Nanobody mutations against a Ligilactobacillus salivarius PTS EIIB protein

The surface covered by this nanobody consisted of several strands, their adjoining loops and a short stretch of helix on the PTS EIIB type-1 domain-containing protein of Ligilactobacillus salivarius. It presented a mix of nonpolar, polar and positively charged side chains.

Target sequence: MGKYTNLAKDIVTNVGGKENIISLKHCITRLRFKLKDESIANDDILNNMDGVVTVMKAGGQYQVVIGNHVTQVFDEVNQVLVTNGRNPPYFSEGI

Starting nanobody: QVQLQESGGGVVGPGGSLRLACAFSGRIDSDFVMAWFRQTPGEERDFVAAIALSNDKTSYGDFVEGRFTITRDNAKNTVNLQMNFLKPEDTADYYCAADDLRDLGDDFDYWGQGTQVTVSS

Modelled complex:
């Protein structure tokens, strides 16, 4: 279990789950999700997470601002998206 | 347009303290993240700290280890970095930066000129 596994799981849940995520990339501080339906994401819960600075919807991206450790969080989110816990994972292409 | 001006750099001994200030002007609003970065010659910029203007939530680089505190002063349009227990490895040019979260670029949109911090034994 990585240092950011719980944060990554909470982020995935609150952007609407694996099924709502088309793609994910990051910049130097922000996770940048492309979501099927941005209205499913829970802005208030994400904004109040320890480890999330803020969220912002712009230009077709749902952005989750992490800061310094964005790369580690990105890697953990990818692991969450390809892992379903107690069953063998199925890898998603949009990651 | 946005302009950023750092101040407060200088020379201190190990264990000392400095307070950096970043004065900003122009159209900065609640959709911005303000940050400090540092850089030594020949290395990549290191993230030091950030504060979101929407909610005052902060993030710190791992090397900070609780020694630095980023705050903002709305009355003076400044973002400050209180640096305590300084170590020689904290020696760098420190840059204030501003990121408009509406802008989809990969880097921060605005940068100051930098202020040098030197921690010498």
């Amino acid at each position: 279990m990585g240092k950011y596994t719980n944060l990554a799981k909470d982020i995935v849940t609150n952007v609407g789950g694996k099924e709502n995520i088309i793609s994910l990339k990051h910049c130097i501080t922000r996770l940048r999700f492309k979501l099927k339906d941005e209205s499913i994401a829970n802005d208030d819960i994400l904004n109040n997470m320890d480890g999330v600075v803020t969220v912002m919807k712009a230009g077709g991206q749902y952005q989750v601002v992490i800061g310094n450790h964005v790369t580690q969080v990105f890697d953990e989110v990818n692991q969450v998206l390809v892992t379903n816990g107690r069953n063998p994972p199925y890898f998603s292409e949009g990651i | 347009q946005v302009q950023l001006q750092e101040s407060g750099g200088g020379v201190v001994g190990p264990g000392g303290s400095l307070r950096l200030a970043c004065a900003f002007s122009g159209r900065i609003d609640s959709d911005f993240v303000m940050a400090w970065f540092r850089q030594t010659p020949g290395e990549e910029r290191d993230f030091v700290a950030a504060i979101a203007l929407s909610n005052d939530k902060t993030s710190y680089g791992d090397f900070v280890e609780g020694r630095f505190t980023i705050t903002r002063d709305n009355a003076k349009n400044t973002v400050n970095l209180q640096m305590n227990f300084l170590k020689p490895e904290d020696t760098a040019d420190y840059y204030c930066a501003a990121d408009d979260l509406r802008d989809l670029g990969d880097d921060f949109d605005y940068w100051g000129q930098g202020t040098q911090v030197t921690v010498s034994s």

All structures and effects on binding described here were predicted by computation, and none was measured. Numbering runs sequentially along each chain and follows no antibody scheme. Every mutation was in the binder, and each mutant was compared with the parent sequence, meaning the best design up to that point.

The CDR3 mutant L101->T/D106->V ranked far worse than the starting design. L101 had rested against target R30, M56 and V65 while its backbone hydrogen-bonded to R30 and Q63, whereas D106 had only grazed the target. The mutant could not be placed reliably. A short, polar threonine may have covered the nonpolar patch poorly, though either mutation could have been responsible.

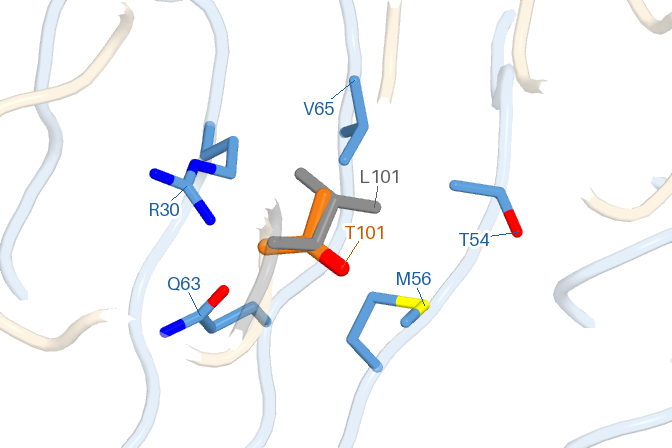
L101->T is shown near target R30, M56 and V65, with the old side chain gray, the new one orange and target residues blue. These views use one predicted model apiece and draw its polar contacts as dashes; some don't hold up in repeat predictions, and the text doesn't count them.

K57->W, in CDR2, was computed to be strongly unfavorable. The lysine had lain against target V53 and hydrogen-bonded to the backbone of N47, M49 and V52. With tryptophan, no dependable complex emerged, probably because a rigid indole cannot replace an ammonium group that donates to several carbonyls at once.

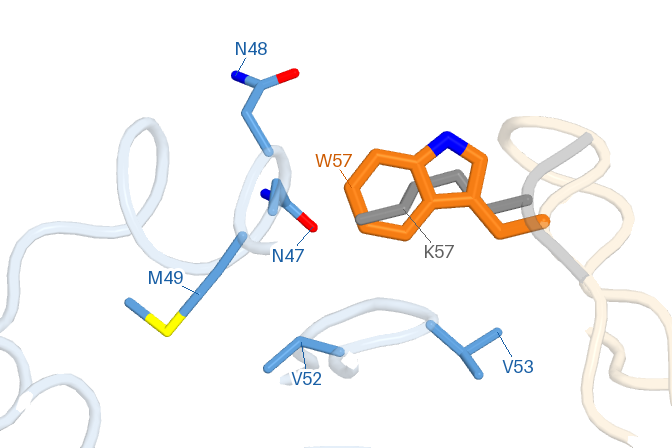
K57->W is shown with target N47, M49, V52 and V53.

D31->I/D107->L was expected to hurt greatly. Binder D31 had touched target M56, and D107 had touched target I28. Although both partners were nonpolar, making the aspartates hydrophobic left the binding mode uncertain, and the old contacts did not explain why.

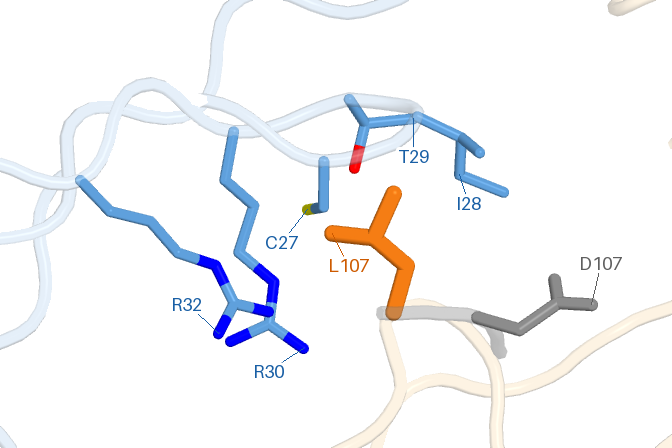
D107->L is overlaid on the parent pose beside target C27, I28 and T29.

D31->Y/L101->W also ranked far worse. Both original side chains had met target M56, so two bulky rings may have crowded the same patch. No trustworthy pose was available to check this.

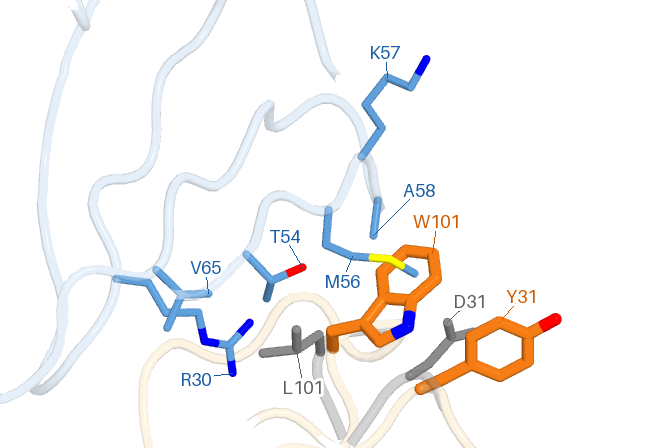
D31->Y/L101->W is overlaid on the parent pose near target R30, M56 and V65.

D56->G/L104->I ranked better and became the parent sequence. Binder position 56 made no lasting contact in either form. I104 kept the leucine's backbone hydrogen bond to target R32 and its packing against G59 and Q61, and it also reached A58. Elsewhere, binder D107 gained contact with target C27 and a hydrogen bond to the I28 backbone, while binder F47 lost target G67. The beta-branched isoleucine may have steadied CDR3, or glycine may have eased a CDR2 turn.

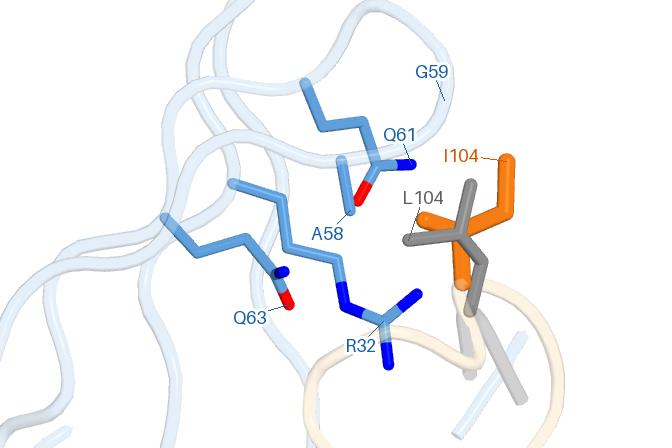
L104->I is shown with target R32, A58, G59 and Q61.

For D106->Y/D107->N, the computed effect was highly unfavorable. Y106 gained a backbone hydrogen bond to target R30, but N107 retained only target C27, giving up both the packing and the hydrogen bond at I28. The backbone of binder G105 also let go of target R32. A carboxylate may suit this arginine-bearing surface better than an amide, although the tyrosine removed a negative charge too.

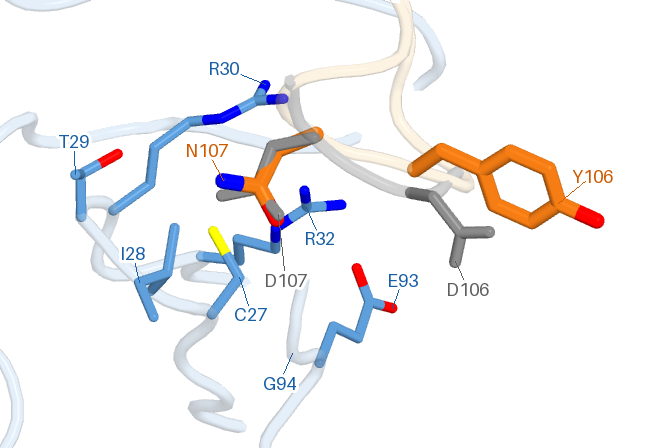
D106->Y/D107->N is shown with target C27, I28, R30 and R32.

G105->L was expected to help and was carried forward. The leucine only brushed target R32 and lost the glycine's backbone hydrogen bond to it, but the backbone of binder D103 took up that arginine. Binder R102 also gained contact with target M56, and binder S59 bonded to the target N68 backbone. The benefit therefore seemed indirect, perhaps from restricting a flexible loop.

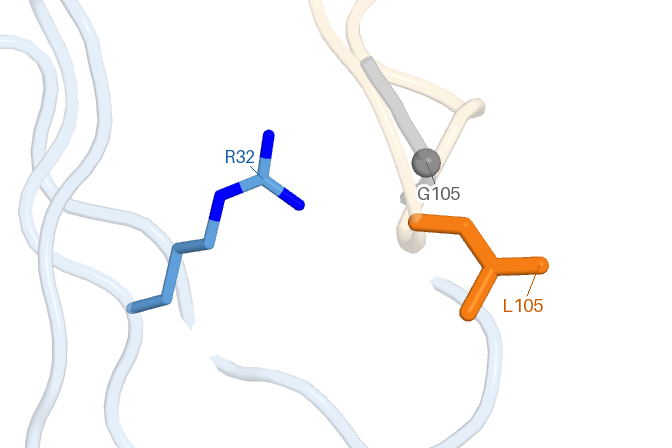
G105->L is shown beside target R32.

S59->Q/D103->S ranked far worse than this new parent. The longer glutamine bonded to the target backbone at I66 instead of N68, and S103 kept its backbone bond to target R30 but lost the one to R32. Either shift could have mattered, as could the loss of negative charge near the arginines.

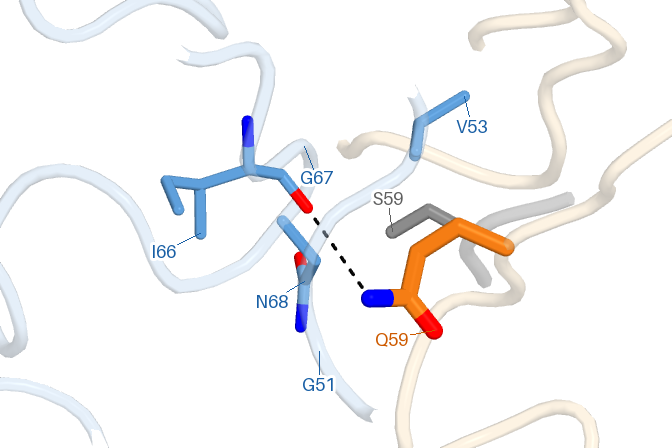
S59->Q is shown with target I66, G67 and N68.

In CDR1, S30->E/V33->L was computed to be favorable, and both mutations entered the parent sequence. Binder position 30 had no persistent contact before or after. V33 had scarcely reached target V65, whereas the longer leucine settled against both T29 and V65. Better filling of that space was a plausible cause, though the leucine was never tested alone.

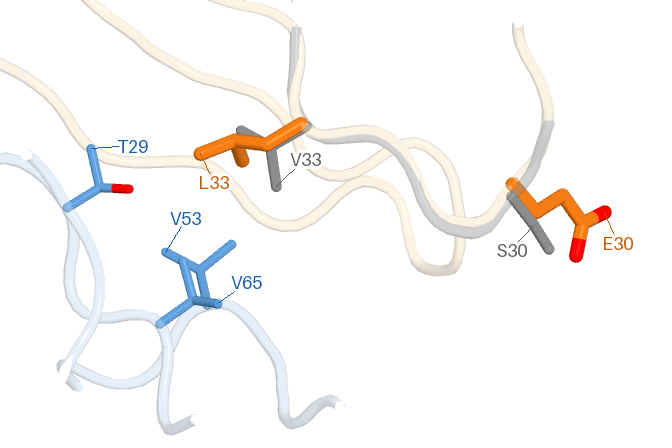
S30->E/V33->L is shown with target T29, V53 and V65.

L101->F/D107->S was expected to hurt considerably. F101 preserved the leucine's contacts and added target T54, which binder A52 no longer touched. S107 still met target C27 but lost the packing and hydrogen bond at I28. That loss echoed the earlier asparagine mutant, although crowding by the ring may also have contributed.

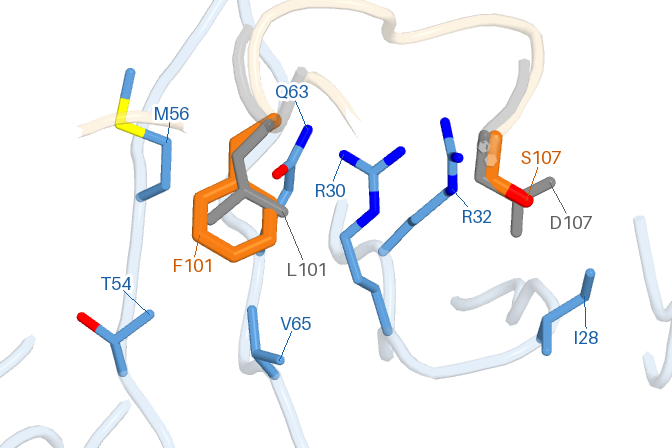
L101->F/D107->S is shown with target I28, R30, T54 and M56.

A52->S/D109->A ranked about level with the parent sequence, which was retained. Serine sat against target T54 as alanine had, and binder position 109 had no stable partner on the target in either form.

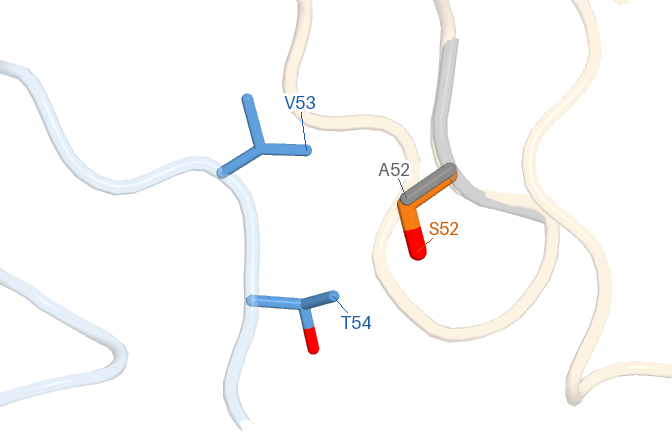
A52->S is shown beside target V53 and T54.

S54->K/D109->A was computed to be roughly neutral and was not kept. Binder S54 had hydrogen-bonded to target T54 in the starting design but only skimmed it in the parent sequence, so there was apparently little to lose. Neither new residue held a contact.

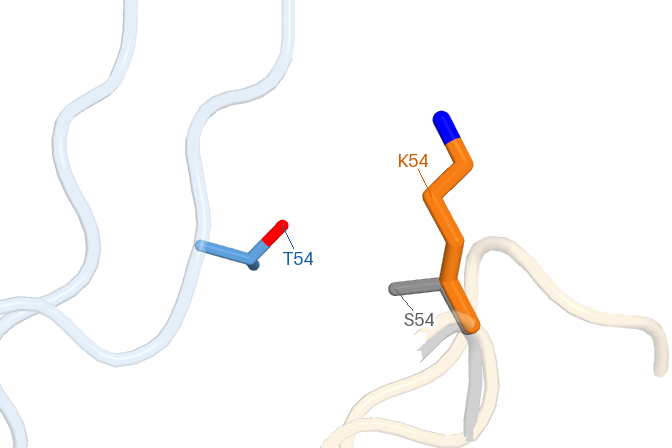
S54->K is shown beside target T54.

Combining A52->S/S54->K left the ranking essentially unchanged, and the parent sequence stood. S52 lightly touched target V53 and T54, and K54 found no consistent partner. This part of CDR2 appeared tolerant of these polar replacements.

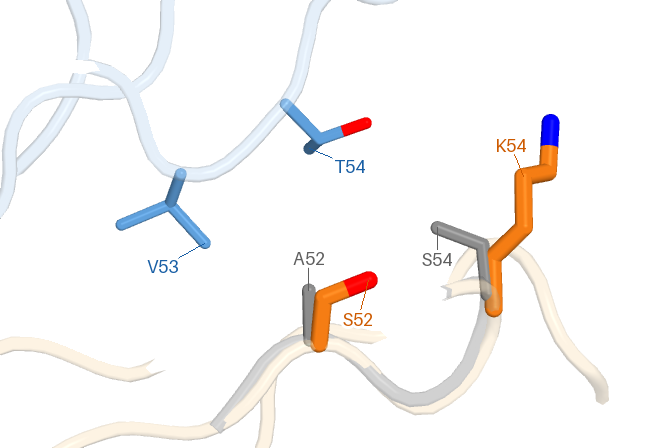
A52->S/S54->K is shown with target V53 and T54.

S59->F ranked worse. The ring traded the serine's hydrogen bond to the target N68 backbone for packing against T29, V53, G67 and N68, and the backbone of binder Y60 gained a bond to N68. However, binder F37, F47 and A52 lost their respective contacts with target I28, T29 and T54. The bulky side chain seemed to make room for itself at its neighbors' expense.

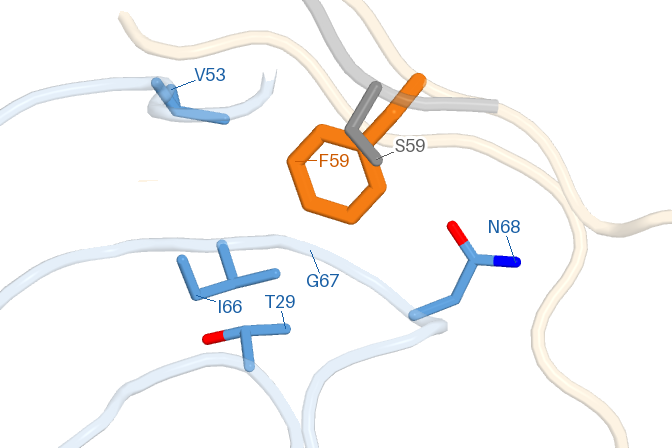
S59->F is shown with target T29, V53, G67 and N68.

L101->W/L105->M was computed to be very unfavorable, and no reliable complex was obtained. L105 had made only glancing contact with target R32, while L101 had been seated against R30, M56 and V65. An oversized residue at 101 was the likelier cause, consistent with the earlier tryptophan mutant, but the methionine's share was unknown.

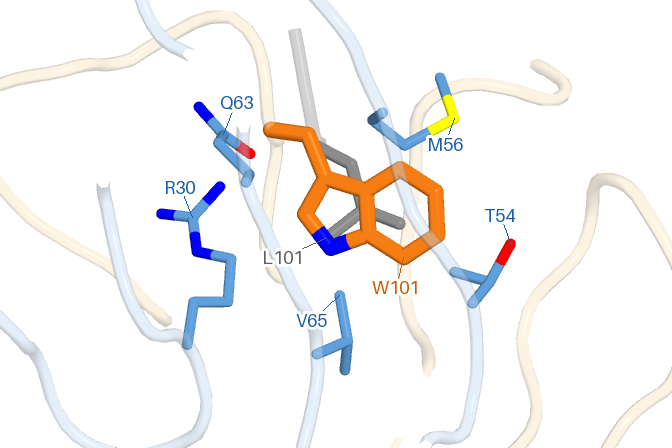
L101->W is shown with target R30, M56, Q63 and V65.

On its own, A52->S was expected neither to help nor to hurt, and it was not adopted. The alanine's packing against target T54 gave way to faint contact with V53 and T54, suggesting that either small side chain fitted.

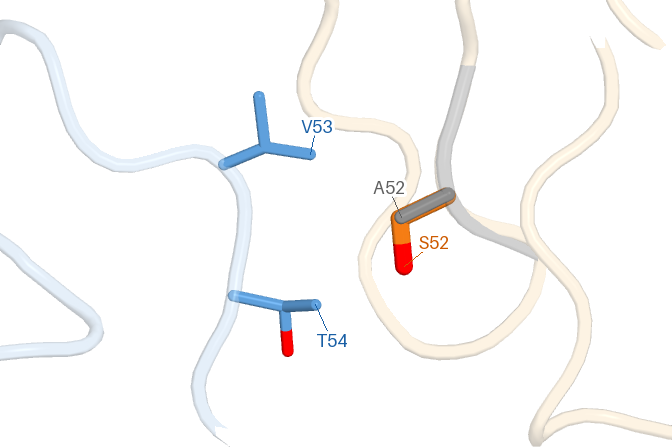
A52->S is shown near target V53 and T54.

The best design overall carried S30->E/V33->L/D56->G/L104->I/G105->L. It ranked far better than the starting nanobody, and its interface was predicted with confidence.

Final nanobody: QVQLQESGGGVVGPGGSLRLACAFSGRIDEDFLMAWFRQTPGEERDFVAAIALSNGKTSYGDFVEGRFTITRDNAKNTVNLQMNFLKPEDTADYYCAADDLRDILDDFDYWGQGTQVTVSS

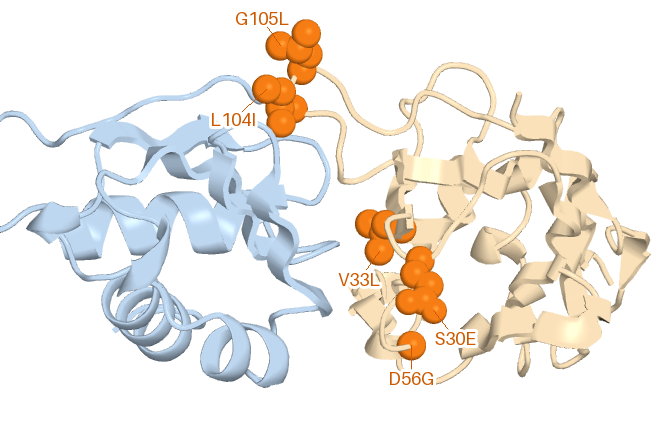
The whole final complex is shown with the target pale blue, the binder pale orange and side chains that differ from the start as orange spheres.

On this target, the predictions favored a CDR3 that offered backbone hydrogen bonds to target R30 and R32, supported by a salt bridge from binder D99 to R30. They favored medium aliphatic side chains over the nearby surface: binder L101 on target M56 and V65, L33 on T29 and V65, and I104 on A58 and Q61. Leucine was also preferred to glycine at 105. Binder F37, F47 and F108 supplied aromatic cover for target I28 and T29. The preferred polar side chains matched exposed target backbone, with binder K57 bonding to N47, M49 and V52, a small S59 to N68, and D107 to I28.

The replacements tried at binder positions 52, 54 and 109 made little predicted difference, whereas the aromatic rings tried at 57 and 59 were disfavored. Every mutant that replaced L101 or D107 ranked far worse, as did S59->Q/D103->S. Those results all came from paired mutations, so the predictions favored preserving these residues without establishing the cost of each change alone.